# Changing a minibinder against an archaeal Lsm domain protein

The target is the Lsm C-terminal domain-containing protein from unclassified Candidatus Heimdallarchaeota.

Target sequence: MSANLSRNYKTEMNAFAGHNVIIETTNGKKIKGLLIGLNADDMSMILGDATVNDVNHHRLFLSGKIISEMYLGEAPFNIAGLKTALEEVFKKSGVKYYDDTQTIVVMDRYKVKEGGVEGEGPIADRIRRIWQSHIDQYKTDGPSE

Starting binder: MSALEEIKQEVKELIKSSKELTPLQKKTFIELIEILFSYFSEGRLSEEQIKEEIKMILKKGGLSEQADDIVERIKKAAN

Predicted structure:
Amino acid sequence: MSANLSRNYKTEMNAFAGHNVIIETTNGKKIKGLLIGLNADDMSMILGDATVNDVNHHRLFLSGKIISEMYLGEAPFNIAGLKTALEEVFKKSGVKYYDDTQTIVVMDRYKVKEGGVEGEGPIADRIRRIWQSHIDQYKTDGPSE
Amino acid sequence: MSALEEIKQEVKELIKSSKELTPLQKKTFIELIEILFSYFSEGRLSEEQIKEEIKMILKKGGLSEQADDIVERIKKAAN
């Protein structure tokens, strides 16, 4: 029992690595960032692009002793993956990406963003279903590998 | 078969013959054609709306040469 539970714990902790996490410290700070490294012996951590009380840091070291709770954060919206999915359906020339607004334009008319699809009608509805499927699949699969 | 139904079937066959579309893209465009004509027959799209959407689909499908003829035939069938 103990060996199996220890192996399960290690496996589940490894599932946090490489993901965005939300950490609450024992003194009530909320920290968000990409879990780059984890020392299993003392639970110390290295986070990338970490936000501490709305202040961003490129790298953040956390002592394991200050961690009260850790949650998997939402994966970043994968706009590049959505663009690829739309290109598979609407042809590459029918899909354009504008990095400055993080917007995909489909068929020269339908704007697609993280929040949804702009436009009405059957083509917009089809794009919206692709967007929804991408959102649902990405959240359930995550960026694990 | 109505004139609109004949046009719809012809557009679907044009899409099937496209050399610029993958099988998945052909399936998608054919489904869109079906839905567009259905909406138009139900009065949920105007004549101008369906003509513009069909033209766009044909152009992106590599069928620009046929687009103007199809659009004109939709206009005639709607009047």

Nothing here is measured in a lab: every structure and outcome is a computed prediction.

## Trial 1

Compared with the starting binder, our first reference, is E53V expected to keep, gain or lose binding?

Result: Likely to lose binding, by a wide margin. Glu53, in binder helix 3, forms a salt bridge with target Arg109, hydrogen-bonds to Tyr110 and rests against Ile123. With valine, the model cannot place the binder reliably. This short, nonpolar side chain probably lacks the reach and polarity the site needs.

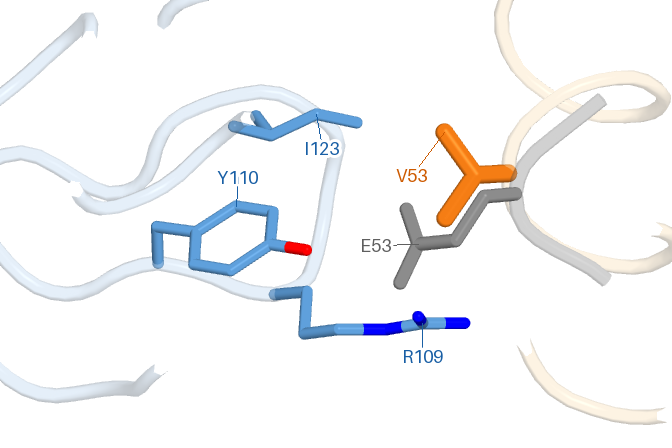
E53V overlaid on the earlier pose, with the old side chain gray, the new one orange and target Arg109, Tyr110 and Ile123 blue. In every panel, a dashed line is a polar contact in that particular model; a bond that most other predictions lack is treated as absent in the text.

## Trial 2

Does predicted binding rise after L24R + L32K?

Result: No, it falls sharply. In binder helix 2, Leu24 lies against target Glu88, and Leu32 against Ile123 and Arg126. The variant has no dependable pose. Lysine may bring an unwelcome positive charge near Arg126, but the two changes cannot be separated.

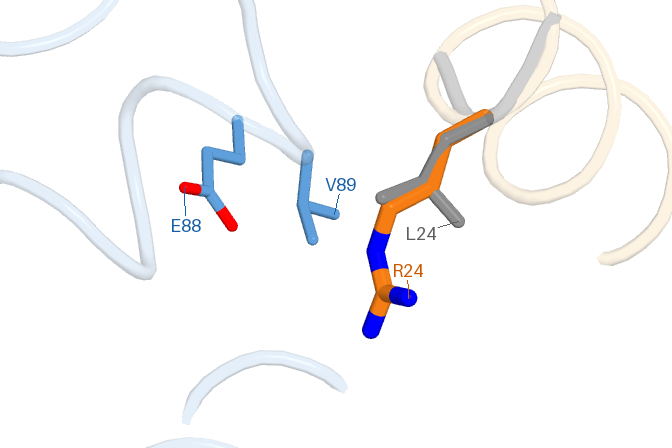
L24R overlaid on the earlier pose, beside target Glu88 and Val89.

## Trial 3

How does Q25D + M56L rate in the prediction: helps, hurts or neutral?

Result: Hurts. Gln25, in binder helix 2, hydrogen-bonds to the backbone of target Glu87 and Glu88, while Met56 in helix 3 contacts target Met107 and Arg109. The variant's placement is uncertain. Aspartate is a plausible culprit, since it cannot donate those bonds and brings negative charge toward two glutamates.

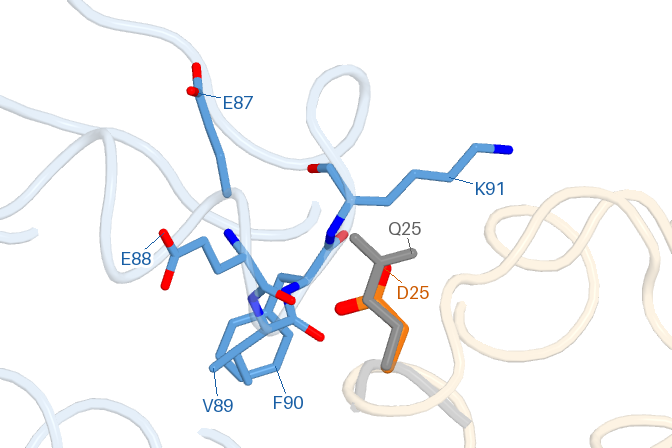
Q25D overlaid on the earlier pose, beside target Glu87 through Lys91.

## Trial 4

Should T28N + I54V be considered a predicted gain-of-binding variant?

Result: Yes, the gain is large, and it becomes the reference. In binder helix 2, Thr28 simply leans on target Val89. Asn28 keeps that contact and hydrogen-bonds to the Val89 backbone and Arg126, as suits an amide that both donates and accepts. Binder Phe29 also reaches target Met107, and binder Leu32 reaches Phe90. Position 54 has no lasting target contact either way, so Asn28 is the likelier cause, though it is not tested alone.

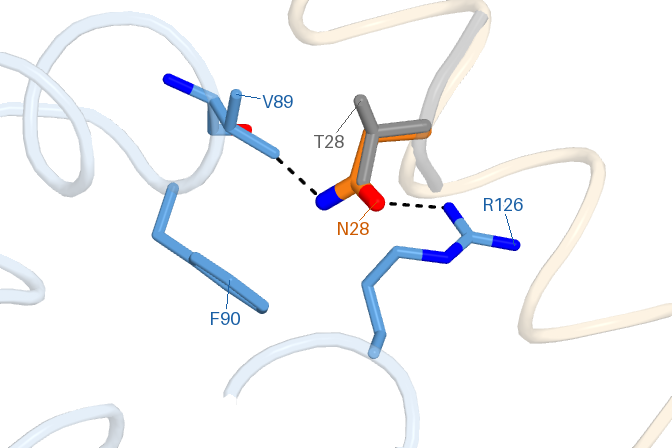
T28N with target Val89, Phe90 and Arg126.

## Trial 5

Does L32Y favour or disfavour binding in the model?

Result: It strongly disfavours binding. Binder Leu32 nestles among target Phe90, Pro122, Ile123 and Arg126. With tyrosine, no trustworthy pose emerges. This largely hydrophobic pocket appears fitted to leucine, leaving little room for a rigid ring and its hydroxyl.

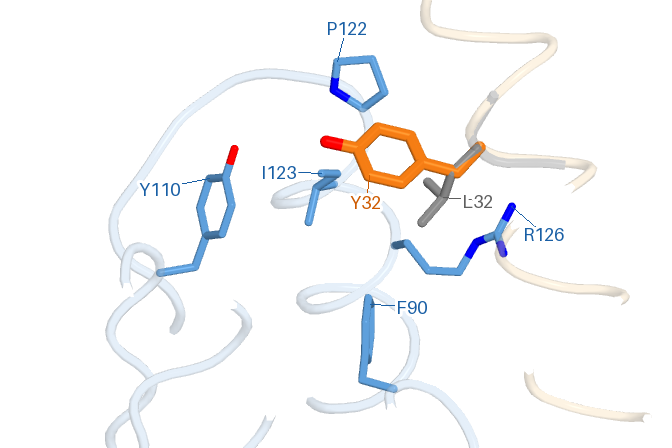
L32Y overlaid on the earlier pose, among target Phe90, Tyr110, Pro122, Ile123 and Arg126.

## Trial 6

If E20L + E53D went into the binder, would the predicted complex be more or less stable?

Result: Much less stable. Glu20, in a binder loop, pairs with target Lys91, and binder Glu53 with Arg109. The model finds no convincing arrangement for the variant. Leucine removes one charge, and aspartate holds the other on a shorter arm. Lost reach at 53 would fit trial 1, but either change could be responsible.

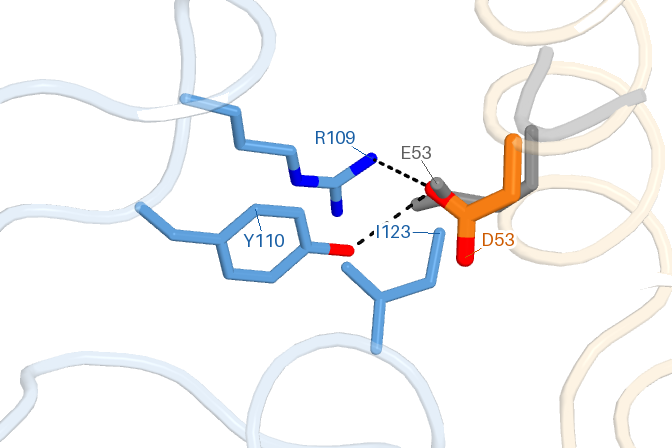
E53D with target Arg109, Tyr110 and Ile123.

## Trial 7

Is N28R + E52D expected to keep, gain or lose binding?

Result: Likely to lose a great deal. Binder Asn28 links target Val89 and Arg126, and Glu52 in binder helix 3 forms a salt bridge with Arg109. The new pose is unreliable. A bulky arginine may crowd and repel Arg126, while aspartate may fall short of Arg109.

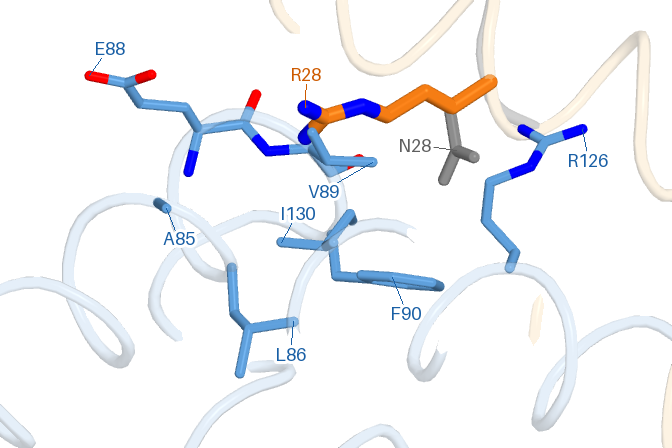
N28R overlaid on the earlier pose, near target Val89, Phe90 and Arg126.

## Trial 8

Does predicted binding rise after L21M + L32I?

Result: No, it drops steeply. In the binder loop, Met21 touches target Lys91 just as Leu21 does. Binder Ile32 keeps target Phe90 and Ile123 but loses Pro122 and Arg126. Although neither change is isolated, this suggests that shape matters at 32: isoleucine is equally hydrophobic but branches closer to the backbone.

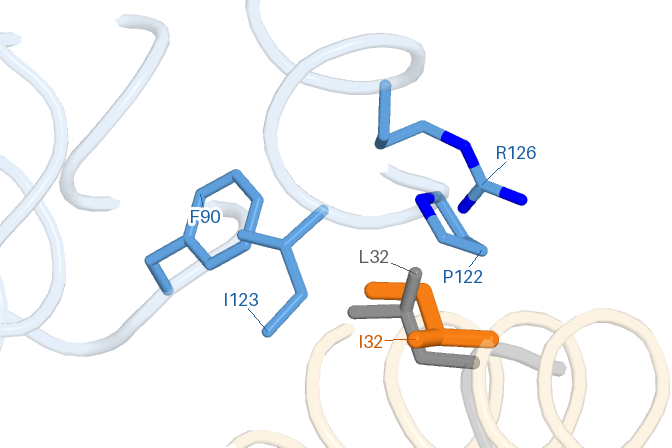
L32I with target Phe90, Pro122, Ile123 and Arg126.

## Trial 9

Is T22R + M56L predicted to help, hurt or be neutral?

Result: Neutral, so the reference stays. Binder loop position 22 only grazes target Glu88 as either residue, and binder Leu56 contacts target Met107 as methionine does. Binder Phe29 loses target Met107, and binder Lys60 loses Gly94. The changes may each matter little, or they may cancel.

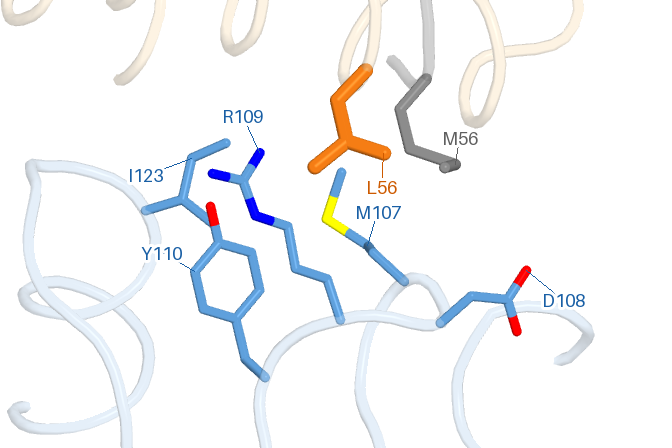
M56L with target Met107, Asp108, Arg109, Tyr110 and Ile123.

## Trial 10

Should L36N + I57L count as a predicted gain-of-binding variant?

Result: Yes, it gains binding and becomes the reference. Position 36, in binder helix 2, still meets target Pro122, and 57, in helix 3, still meets Ile123. The differences lie nearby. Binder Glu53 gives up its bonds to target Arg109 and Tyr110, instead touching Pro122 and hydrogen-bonding to the Ile123 backbone. Binder Leu45 also reaches Pro122, while binder Phe29 loses Met107. A closer fit around the proline may explain the gain, which belongs to the pair.

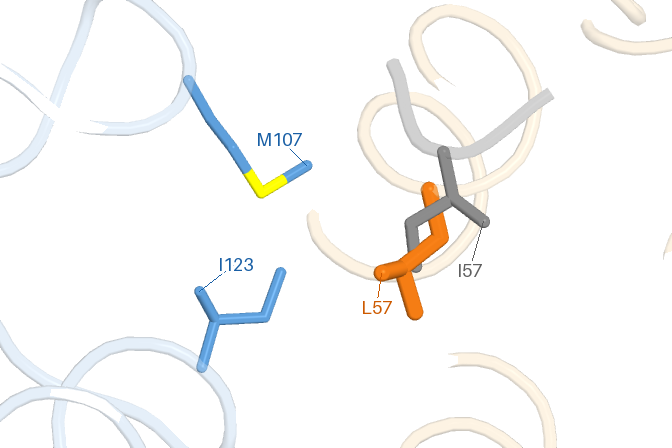
I57L with target Met107 and Ile123.

## Trial 11

Does Q25L favour or disfavour predicted binding?

Result: It heavily disfavours binding. Binder Leu25 still lies against target Val89 and Lys91 but cannot make glutamine's hydrogen bond to the Glu87 backbone. Binder Asn28 shifts its backbone bond from target Val89 to Glu88, and binder Leu32 loses Pro122 and Ile123. New contacts from binder Tyr39 to target Asp125 do not compensate. Glutamine's amide seems to hold helix 2 in position, which would also fit trial 3.

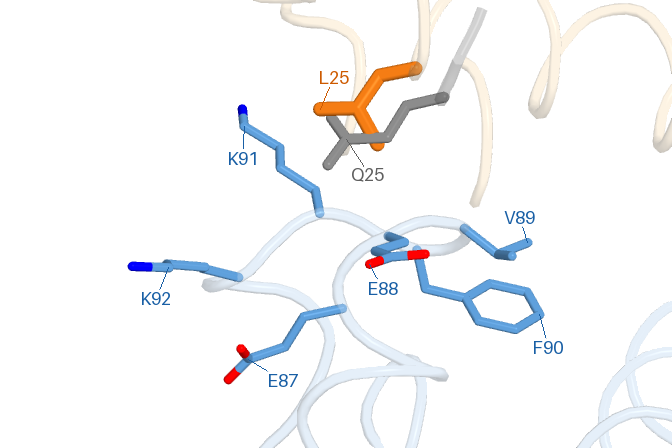
Q25L with target Glu87 through Lys92.

## Trial 12

With L32S + N36S in the binder, would the modelled complex be more or less stable?

Result: Far less stable. Binder Leu32 fills the pocket bounded by target Phe90, Pro122, Ile123 and Arg126, and binder Asn36 flanks Pro122. With two serines, the model cannot settle on a pose. Small polar side chains probably leave this patch uncovered, though their separate effects are unknown.

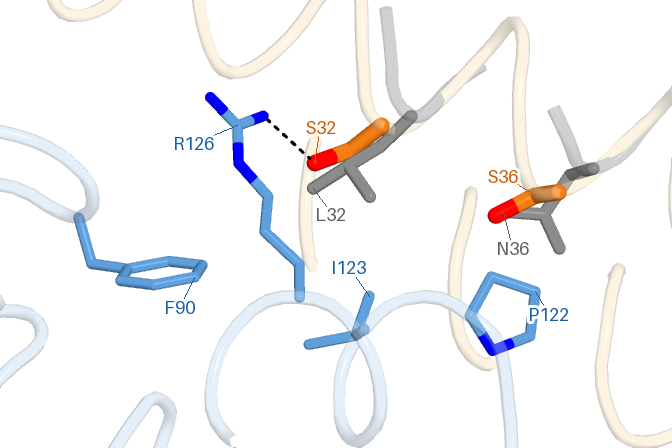
L32S + N36S with target Phe90, Pro122, Ile123 and Arg126.

## Trial 13

Would you expect N28D + L45S to keep, gain or lose binding?

Result: Likely to lose binding. Binder Asp28 makes a salt bridge with target Arg126 but cannot donate asparagine's hydrogen bond to the Val89 backbone. Ser45, in a binder loop, loses leucine's contact with target Pro122. Binder Gln25 and Phe29 also let go of target Glu87 and Phe90, respectively. The salt bridge and new contacts elsewhere apparently cannot offset these losses.

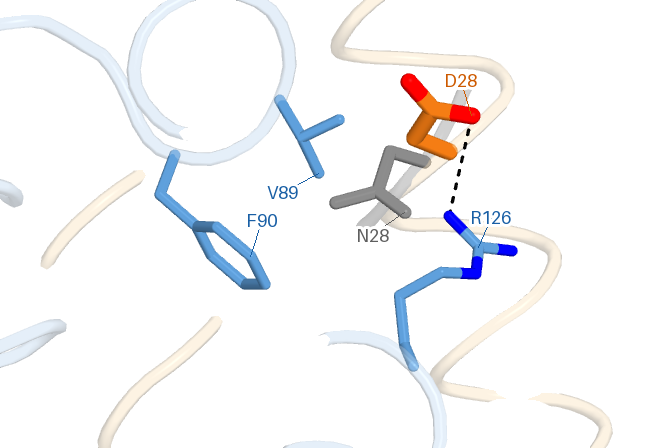
N28D with target Val89, Phe90 and Arg126.

## Trial 14

Does predicted binding rise after M56L alone?

Result: Yes, it rises, and this becomes the reference. Binder Met56 now lies against target Arg109 and Tyr110, whereas Leu56 contacts Met107 and Tyr110. Binder Leu24 also gains target Val89. The compact leucine may fit this hydrophobic surface better. In trials 3 and 9, accompanying changes or the different background may have hidden the benefit.

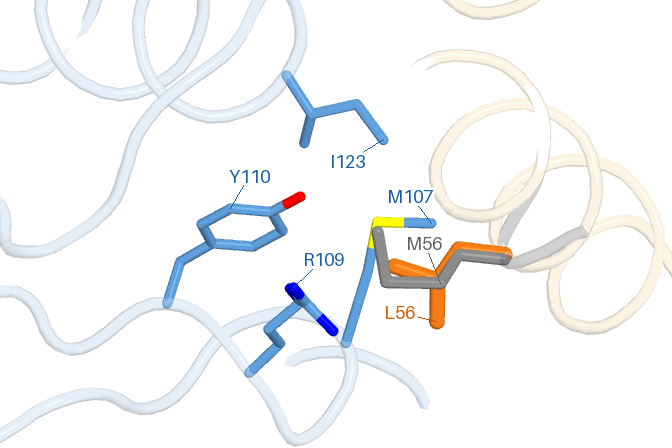
M56L with target Met107, Arg109, Tyr110 and Ile123.

## Trial 15

How does L57I rate in the model: helps, hurts or neutral?

Result: Neutral, and Leu57 stays. Both side chains rest on target Ile123, so this binder position seems tolerant of either branching pattern. That hints that L36N matters more in trial 10, although position 56 has changed since then.

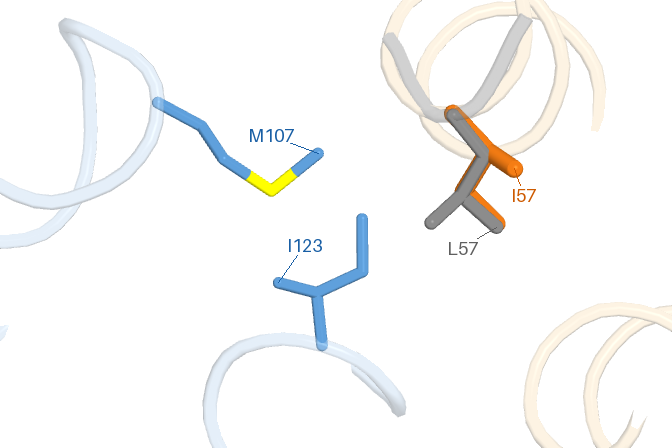
L57I with target Met107 and Ile123.

## Trial 16

Should L45E + E52L be considered a predicted gain-of-binding variant?

Result: No, binding is about unchanged, and the reference stays. Binder Glu45 only brushes target Pro122, and binder Leu52 replaces the salt bridge to Arg109 with nonpolar contact. Other contacts are traded: binder Leu56 gains target Ile123, for example, while binder Asn28 loses its bond to the Val89 backbone. Gains and losses seem to balance.

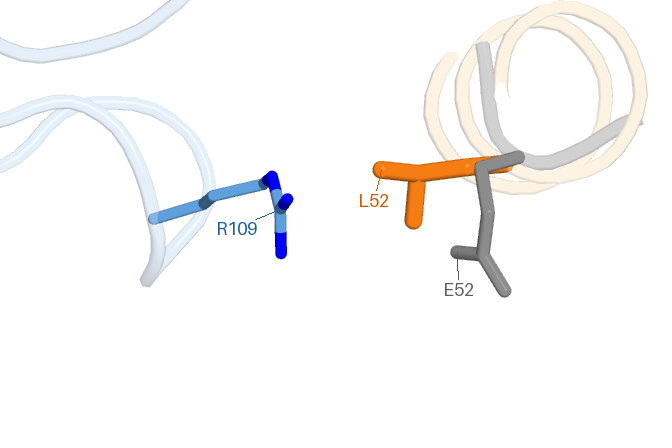
E52L with target Arg109.

## The best design and what the target wants

The best design comes from trial 14 and carries T28N + L36N + I54V + M56L + I57L. Its modelled interface is confident, and it is predicted to bind far better than the starting binder.

Final binder: MSALEEIKQEVKELIKSSKELTPLQKKNFIELIEINFSYFSEGRLSEEQIKEEVKLLLKKGGLSEQADDIVERIKKAAN

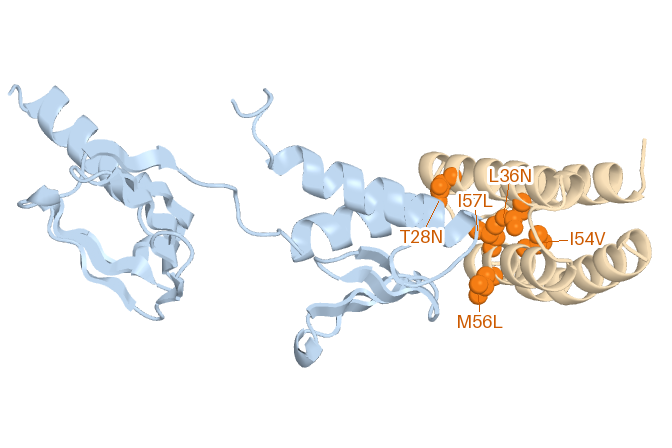
The whole final complex, with the target pale blue, the binder pale orange and side chains that differ from the start as orange spheres.

The predictions favour a well-fitted hydrophobic centre. Binder Leu32 sits among target Phe90, Pro122, Ile123 and Arg126, with binder Phe29 on Phe90 and binder Ile35, Asn36, Tyr39 and Leu45 around Pro122. In helix 3, they favour leucine at 56 against target Met107 and Tyr110, and either leucine or isoleucine at 57 against Ile123.

They also favour side chains that bond to the target's backbone: binder Gln25 to Glu87 and Glu88, Asn28 to Val89, and Glu53 to Ile123. Salt bridges line the edges, from binder Glu20, Glu31, Glu52 and Lys60 to target Lys91, Arg126, Arg109 and Asp108, respectively, although the one from Glu52 appears dispensable.

The predictions argue against losing the amide at binder position 25, placing a charge at 28, shortening Glu53 or replacing Leu32. Much of that evidence comes from paired changes, so the firmest advice rests on the single ones: keep Gln25, Leu32 and Glu53, and use leucine at 56.